# Edits to a minibinder against a Trm112 family protein

The starting design is a 94-residue helical minibinder that sits on a Trm112 family protein from Gammaproteobacteria. Structures and outcomes alike come from computation, not experiment.

Target: MDRKLLEILRCPITKQPLKLLDSTHLETLNRLISEGEMCWADGTAVTEPITEALVTDNQTTIYEVEDGIPVMLEDRSLAADLIFSQ

Starting design: GEEEEDDDDLELALKALQILMTIIVQLGSAAAGEPYETYKAFKRRFAKKLSLKDYRKAYEEVRAKAEDEDKDYIDELWEFIIEDPDFKELFEKQ

Structure prediction before any mutation:
């Protein structure tokens, strides 16, 4: 069911398709969180580890999955550039 | 057992339905002052089994509030819900 869902889900901002953030990039994300380097789009700091996330196919935007439900709100999104940078 | 496998399939279908309805709520209430609280309230209200009629009513209410540019995507998500064989099976068992 989750893969069928991902085929139809779109980023609410850009309408880009979404994929699961793989474990390697999730580990990088959580390291940056622990270092205080990650903020939600509204500017507040991310203070807790993220256990599951989605990323847009163009690798610009990350959304947390909370209790199996994606939280696809613009103000609760993360910029993906630090995770996917050069 | 056999009963456990059937319960797992229904649980997955219900979870997927809850996710899709949550996304519809998010799209329809993006201008709401508390979108995150709206998501949490929706999650709690739809944790239990609901009929297709209950979900259709929620979809119509949310769609009416949505921006015009989001209505097409909301309709696309709703059509996926009502035409998906797994969701049809779930609703028929209610």
């Amino acid at each position: 069911m989750d893969r069928k869902l991902l085929e139809i889900l779109r980023c609410p901002i850009t309408k880009q398709p979404l994929k699961l953030l793989d474990s390697t990039h999730l580990e990088t994300l959580n390291r940056l969180i622990s270092e205080g380097e990650m903020c939600w789009a509204d500017g507040t700091a991310v203070t807790e580890p993220i256990t599951e996330a989605l990323v847009t196919d163009n690798q610009t935007t990350i959304y947390e999955v909370e209790d199996g439900i994606p939280v696809m709100l613009e103000d609760r999104s993360l910029a993906a550039d630090l995770i996917f940078s050069q | 057992g056999e009963e456990e496998e059937d319960d797992d399939d229904l649980e997955l279908a219900l979870k997927a339905l809850q996710i899709l309805m949550t996304i519809i709520v998010q799209l329809g209430s993006a201008a709401a002052g508390e979108p995150y609280e709206t998501y949490k309230a929706f999650k709690r209200r739809f944790a239990k089994k609901l009929s297709l009629k209950d979900y259709r009513k929620a979809y119509e209410e949310v769609r009416a509030k949505a921006e015009d540019e989001d209505k097409d995507y909301i309709d696309e998500l709703w059509e996926f819900i009502i035409e998906d064989p797994d969701f049809k099976e779930l609703f028929e068992k209610q």

Binder helices 1 and 2 lie mainly along the target loop from I69 to R76, while helix 4 meets target K4, I8 and R10. Binder D84 and D86 form salt bridges with target K4, and D70 forms one with target K15. Below, residues belong to the binder unless marked as the target's.

1. The first mutant is E11K/R45K/F80L. E11 and R45 have no steady target contact, and F80 in helix 4 rests on target K4 and I8. Relative to the starting design, these edits make a far better predicted binder, which becomes the running best. L80 also reaches target L5, and the pose shifts: A16 and I19 lose contacts, Q18 hydrogen-bonds to the backbone of target D67, and M21 meets target I69. Leucine may fit this patch better than a rigid ring, but its contribution is not isolated.

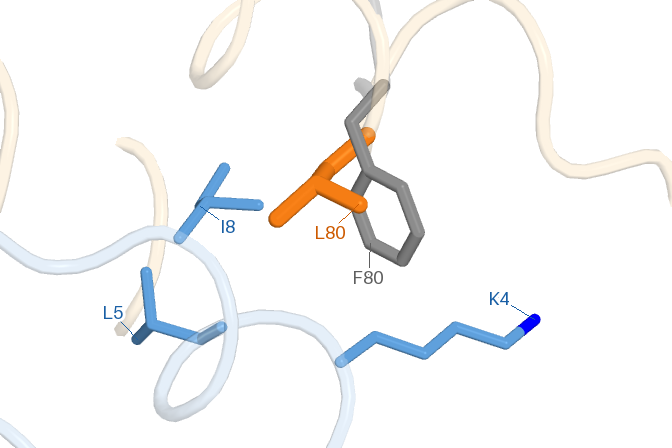
F80L beside target K4, L5 and I8, with the old side chain gray, the new one orange and target residues blue. Only one of the repeated predictions is pictured each time, with dashes for its possible hydrogen bonds; the text follows the consensus of the predictions, so the two can differ.

2. Q26N shortens a helix 1 side chain that grazes target P12. The edit is expected to weaken binding greatly. N26 lies against target M72, K43 gains a salt bridge with target E66, and Y36 stops packing on E66. These exchanges do not readily explain so large a loss.

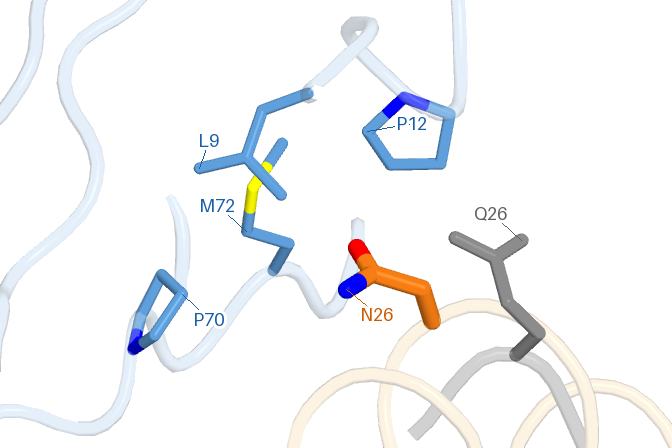
Q26N near target P12 and M72.

3. Y39F removes the hydroxyl from a helix 2 tyrosine that hydrogen-bonds to target E66 and covers target I69 and V71. With this edit, the predicted hold on the target loosens. F39 keeps the packing, and K43 gains a salt bridge with target E66, which apparently cannot make up for the missing hydrogen bond.

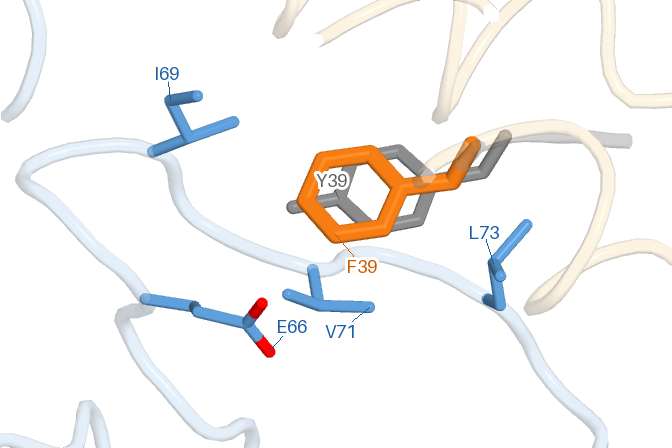
Y39F with target E66, I69 and V71.

4. Y73H replaces a helix 4 tyrosine that lies across target I8, L9 and R10 and hydrogen-bonds to the R10 backbone. Relative to the running best, it makes a far poorer predicted binder. The pose changes and H73 has no steady contact, probably because the smaller ring cannot supply both the packing and the hydrogen bond.

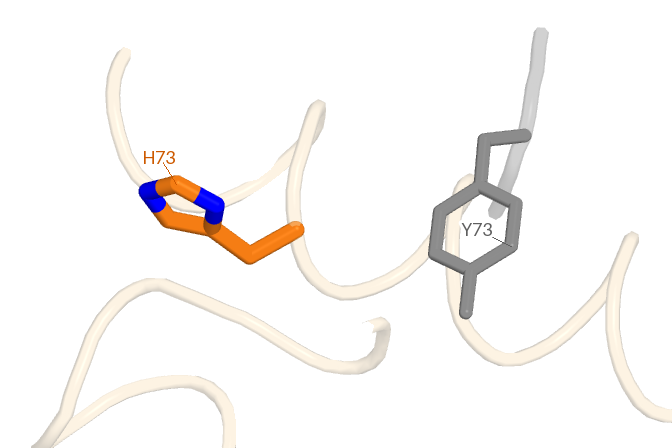
Y73H, with no target residue close enough to draw.

5. V25I enlarges a helix 1 residue that touches target M72 and L73. It is expected to improve binding and joins the running best. I25 keeps the same partners, while K43 loses its packing on target D67. The extra carbon may fill the space against these hydrophobic side chains more completely.

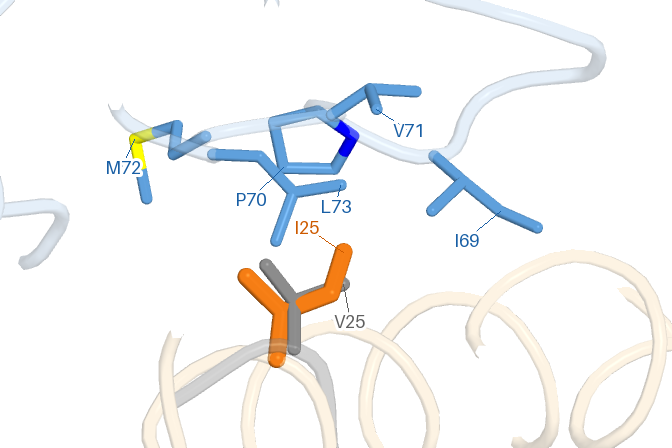
V25I beside target M72 and L73.

6. In I19V/Y39F/Y55L, I19 brushes target L5, Y39 bonds to target E66 and covers I69 and V71, and Y55 has no steady contact. The modelled hold loosens sharply. F39 retains only target I69, and Q18 loses its bond to target D67. New contacts from binder K15 and Q26 evidently do not compensate.

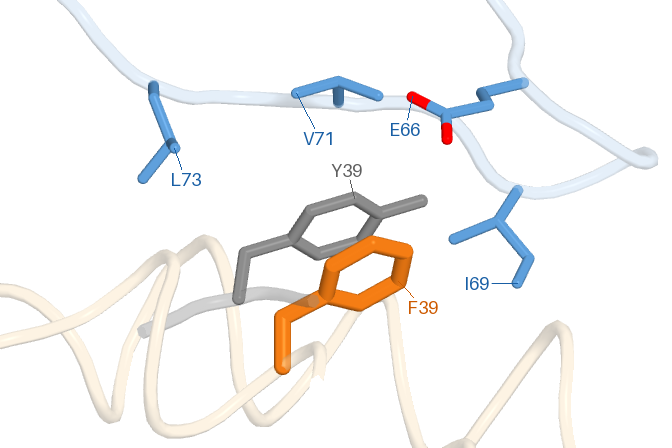
Y39F with target E66, I69 and V71.

7. L80V shortens the side chain that sits against target K4, L5 and I8. It makes a much poorer predicted binder than the running best. No reliable pose emerges. Valine may be too short to reach this patch, and its branching near the backbone also suits a helix less well.

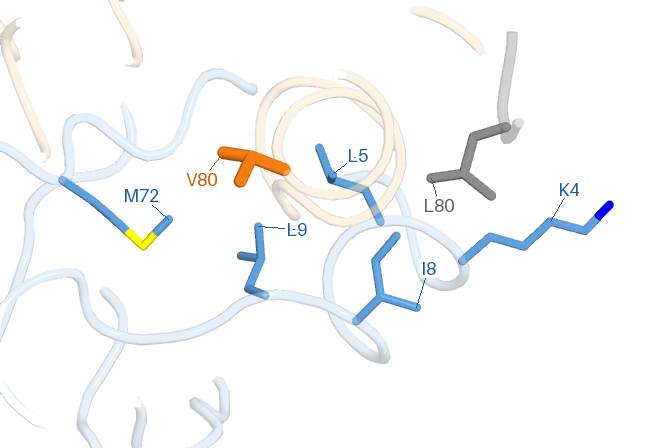
L80V overlaid on the earlier pose, near target K4, L5 and I8.

8. Q26N is now made alongside I25, where Q26 has no steady target contact. It is expected to weaken binding greatly. N26 touches target P12, and Q18 loses its bond to target D67. The direct contacts again explain little; asparagine's low helix propensity may unsettle helix 1.

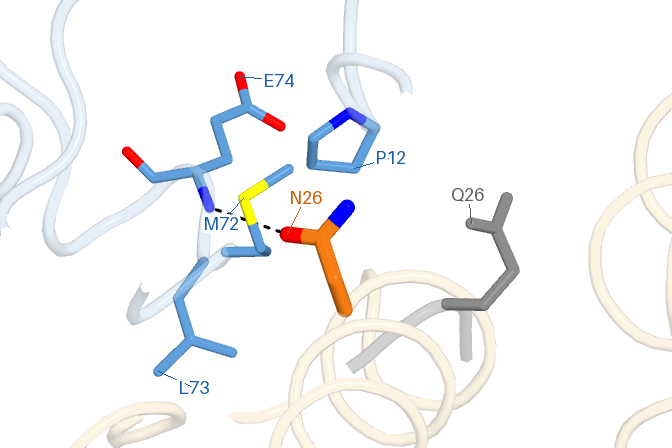
Q26N near target P12, M72 and L73.

9. Y73F keeps the ring that lies on target I8, L9 and R10 but removes the hydroxyl. The predicted hold loosens markedly. The pose shifts, F73 touches only target I8, and E76 loses that same residue. The hydrogen bond to the target R10 backbone therefore seems to hold the ring in place.

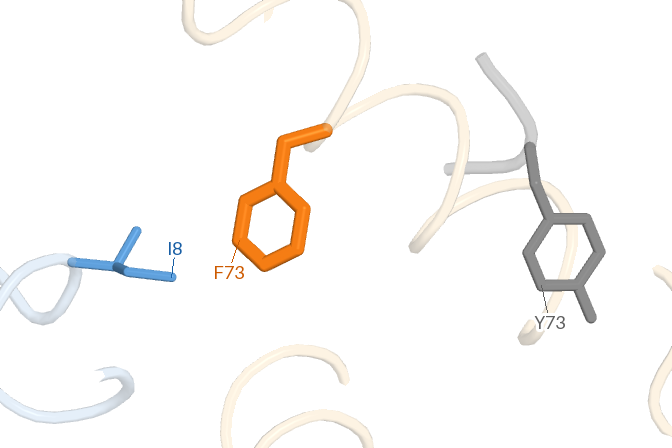
Y73F beside target I8.

10. T22I/G28V/Y73G changes T22, which touches target L5 and P70, the loop residue G28, which skims target L73, and Y73, which spans target I8 to R10. The mutant is a far poorer predicted binder than the running best. I22 adds target L9 and V28 settles on target L73, but G73 scarcely reaches target I8, and Y39 loses its bond to target E66. Losing Y73 is a likely cause and could mask any benefit from the other edits.

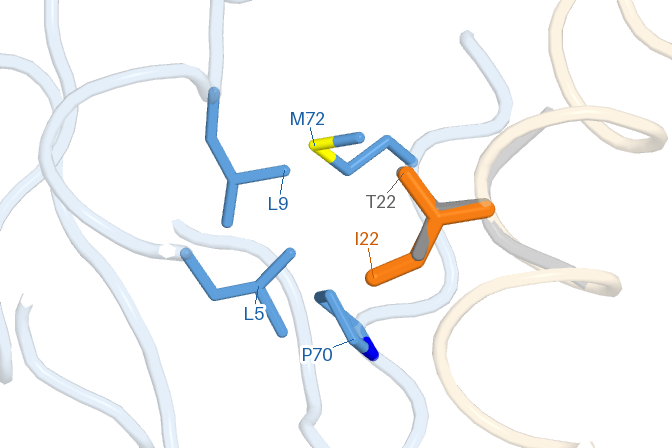
T22I with target L5, L9 and P70.

11. Y39F/Y55L/A64K removes the hydroxyl that bonds to target E66 and alters two helix 3 residues without steady contacts. It is expected to weaken binding greatly. No dependable pose is found, so contacts offer no explanation, although Y39F is already unfavorable alone.

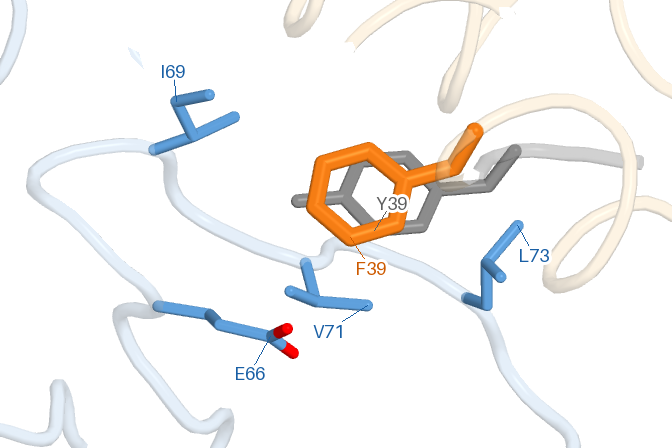
Y39F near target E66, I69 and V71.

12. In Y36E/L80F/F87L, Y36 of helix 2 hydrogen-bonds to target E66 and packs against E66, V71 and R76. L80 covers target K4, L5 and I8, and F87 has no steady contact. The modelled hold loosens sharply. E36 touches only target L73, and F80 misses target L5. Glutamate lacks the ring and may be repelled by target E66, but the edits cannot be separated.

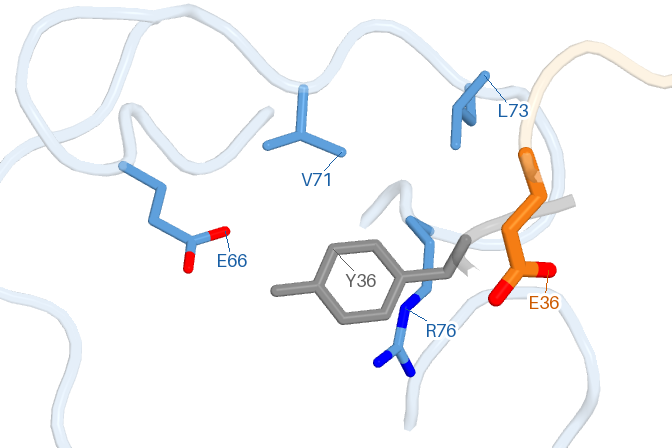
Y36E among target E66, V71, L73 and R76.

13. I19L/I25M/Y39W changes residues that respectively brush target L5, touch target M72 and L73, and meet target E66, I69 and V71. It makes a much poorer predicted binder than the running best. The pose is too uncertain to assign contacts. Bulky tryptophan may not fit in place of tyrosine, though any of the edits could contribute.

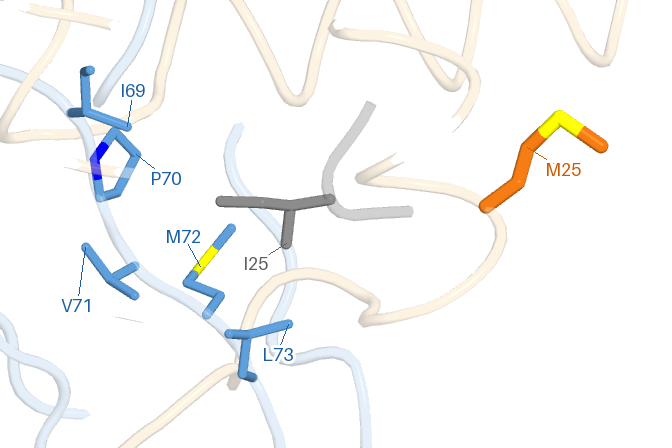
I25M overlaid on the earlier pose, near target M72 and L73.

14. Y39F is made alone in the I25 background, again at the residue bonded to target E66. It is expected to weaken binding greatly. F39 still covers target I69 and V71, which points to the hydrogen bond as the missing element.

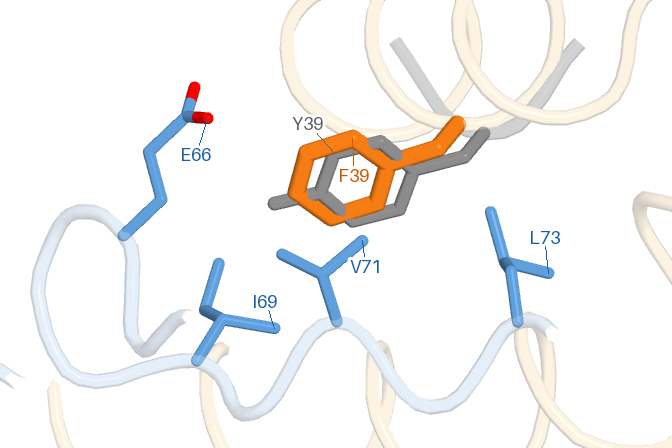
Y39F with target E66, I69 and V71.

15. Y36F removes the other hydroxyl bonded to target E66, on the ring that also meets target V71 and R76. The predicted hold loosens markedly. The pose shifts, leaving F36 on target L73 and R76, while Y39 loses target E66 and I69 and I25 loses target M72. The Y36 hydroxyl appears to help position its neighbors too.

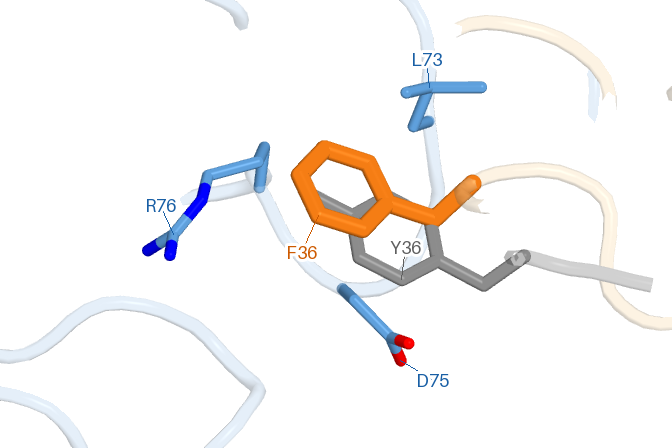
Y36F near target L73, D75 and R76.

16. In K15R/Q18T/Y36Q, binder K15 grazes target D2, Q18 bonds to target D67 and touches G68 and I69, and Y36 meets target E66, V71 and R76. The mutant is a far poorer predicted binder than the running best. In a shifted pose, R15 forms a salt bridge with target D2 but approaches the like-charged target K4. T18 keeps only target I69, and Q36 touches only target L73. The lost hydrogen bonds probably outweigh the new bridge.

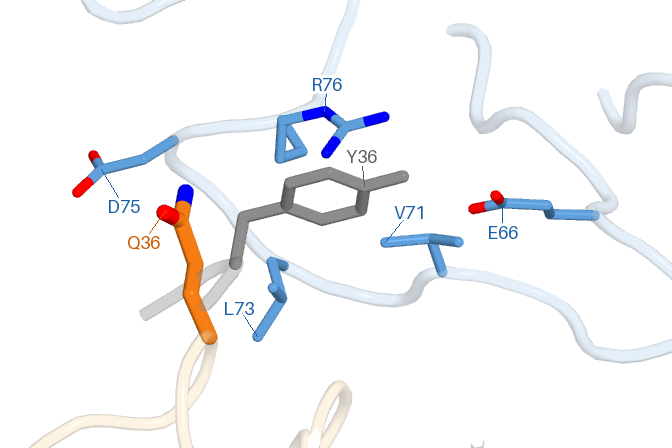
Y36Q near target E66, V71 and L73.

17. K88R changes a helix 5 residue with no steady target contact. It is expected to leave binding about as is and is not carried forward. R88 likewise makes no steady contact and preserves the charge.

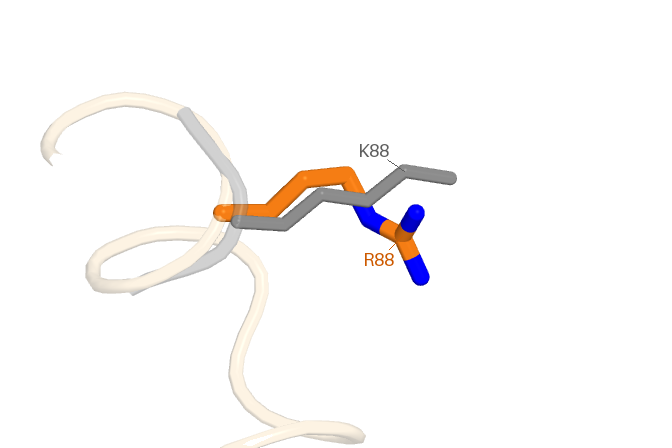
K88R, with no target residue close enough to draw.

18. I25Q/Y39H/Y73H replaces I25 on target M72 and L73 and the tyrosines bonded to target E66 and R10. The predicted hold loosens. Q25 hydrogen-bonds to the backbone of target P70 and M72, but neither histidine keeps its tyrosine's hydrogen bond. The new bonds may explain why the loss is smaller than with Y73H alone, although I25Q is not isolated.

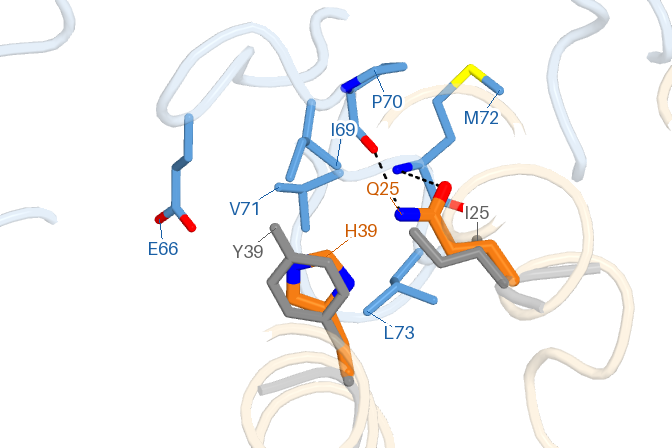
I25Q/Y39H with target E66, P70, V71 and M72.

The best design overall is mutant 5, which carries E11K/V25I/R45K/F80L. It is predicted to bind far better than the starting design, with a confidently modelled interface.

Final design: GEEEEDDDDLKLALKALQILMTIIIQLGSAAAGEPYETYKAFKRKFAKKLSLKDYRKAYEEVRAKAEDEDKDYIDELWELIIEDPDFKELFEKQ

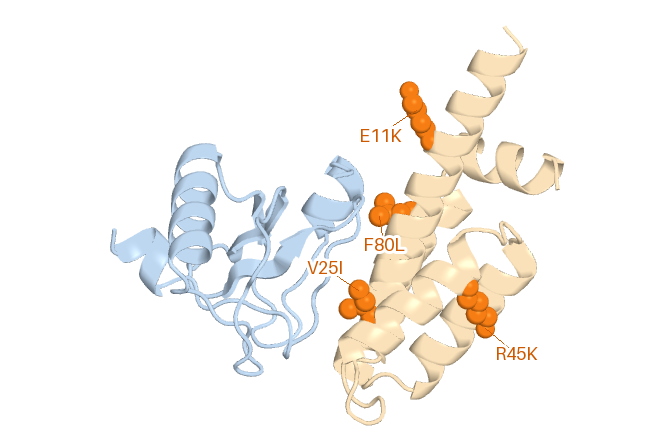
The final complex, with the target pale blue, the binder pale orange and the changed side chains as orange spheres.

The predictions favor hydrophobic packing anchored by hydrogen bonds. Tyrosines at 36 and 39 bond to target E66 while covering V71, and a tyrosine at 73 spans target I8 to R10 and bonds to the R10 backbone. Isoleucine is preferred to valine at 25, against target M72 and L73. Leucine suits position 80, against target K4, L5 and I8. Q18, M21, T22, K43, D70 and L77 add supporting contacts, though none is tested alone.

The predictions argue against replacing any of these three tyrosines, even with phenylalanine, and against shortening L80 to valine or Q26 to asparagine. Contacts gained elsewhere never make up for a lost interface tyrosine in these mutants.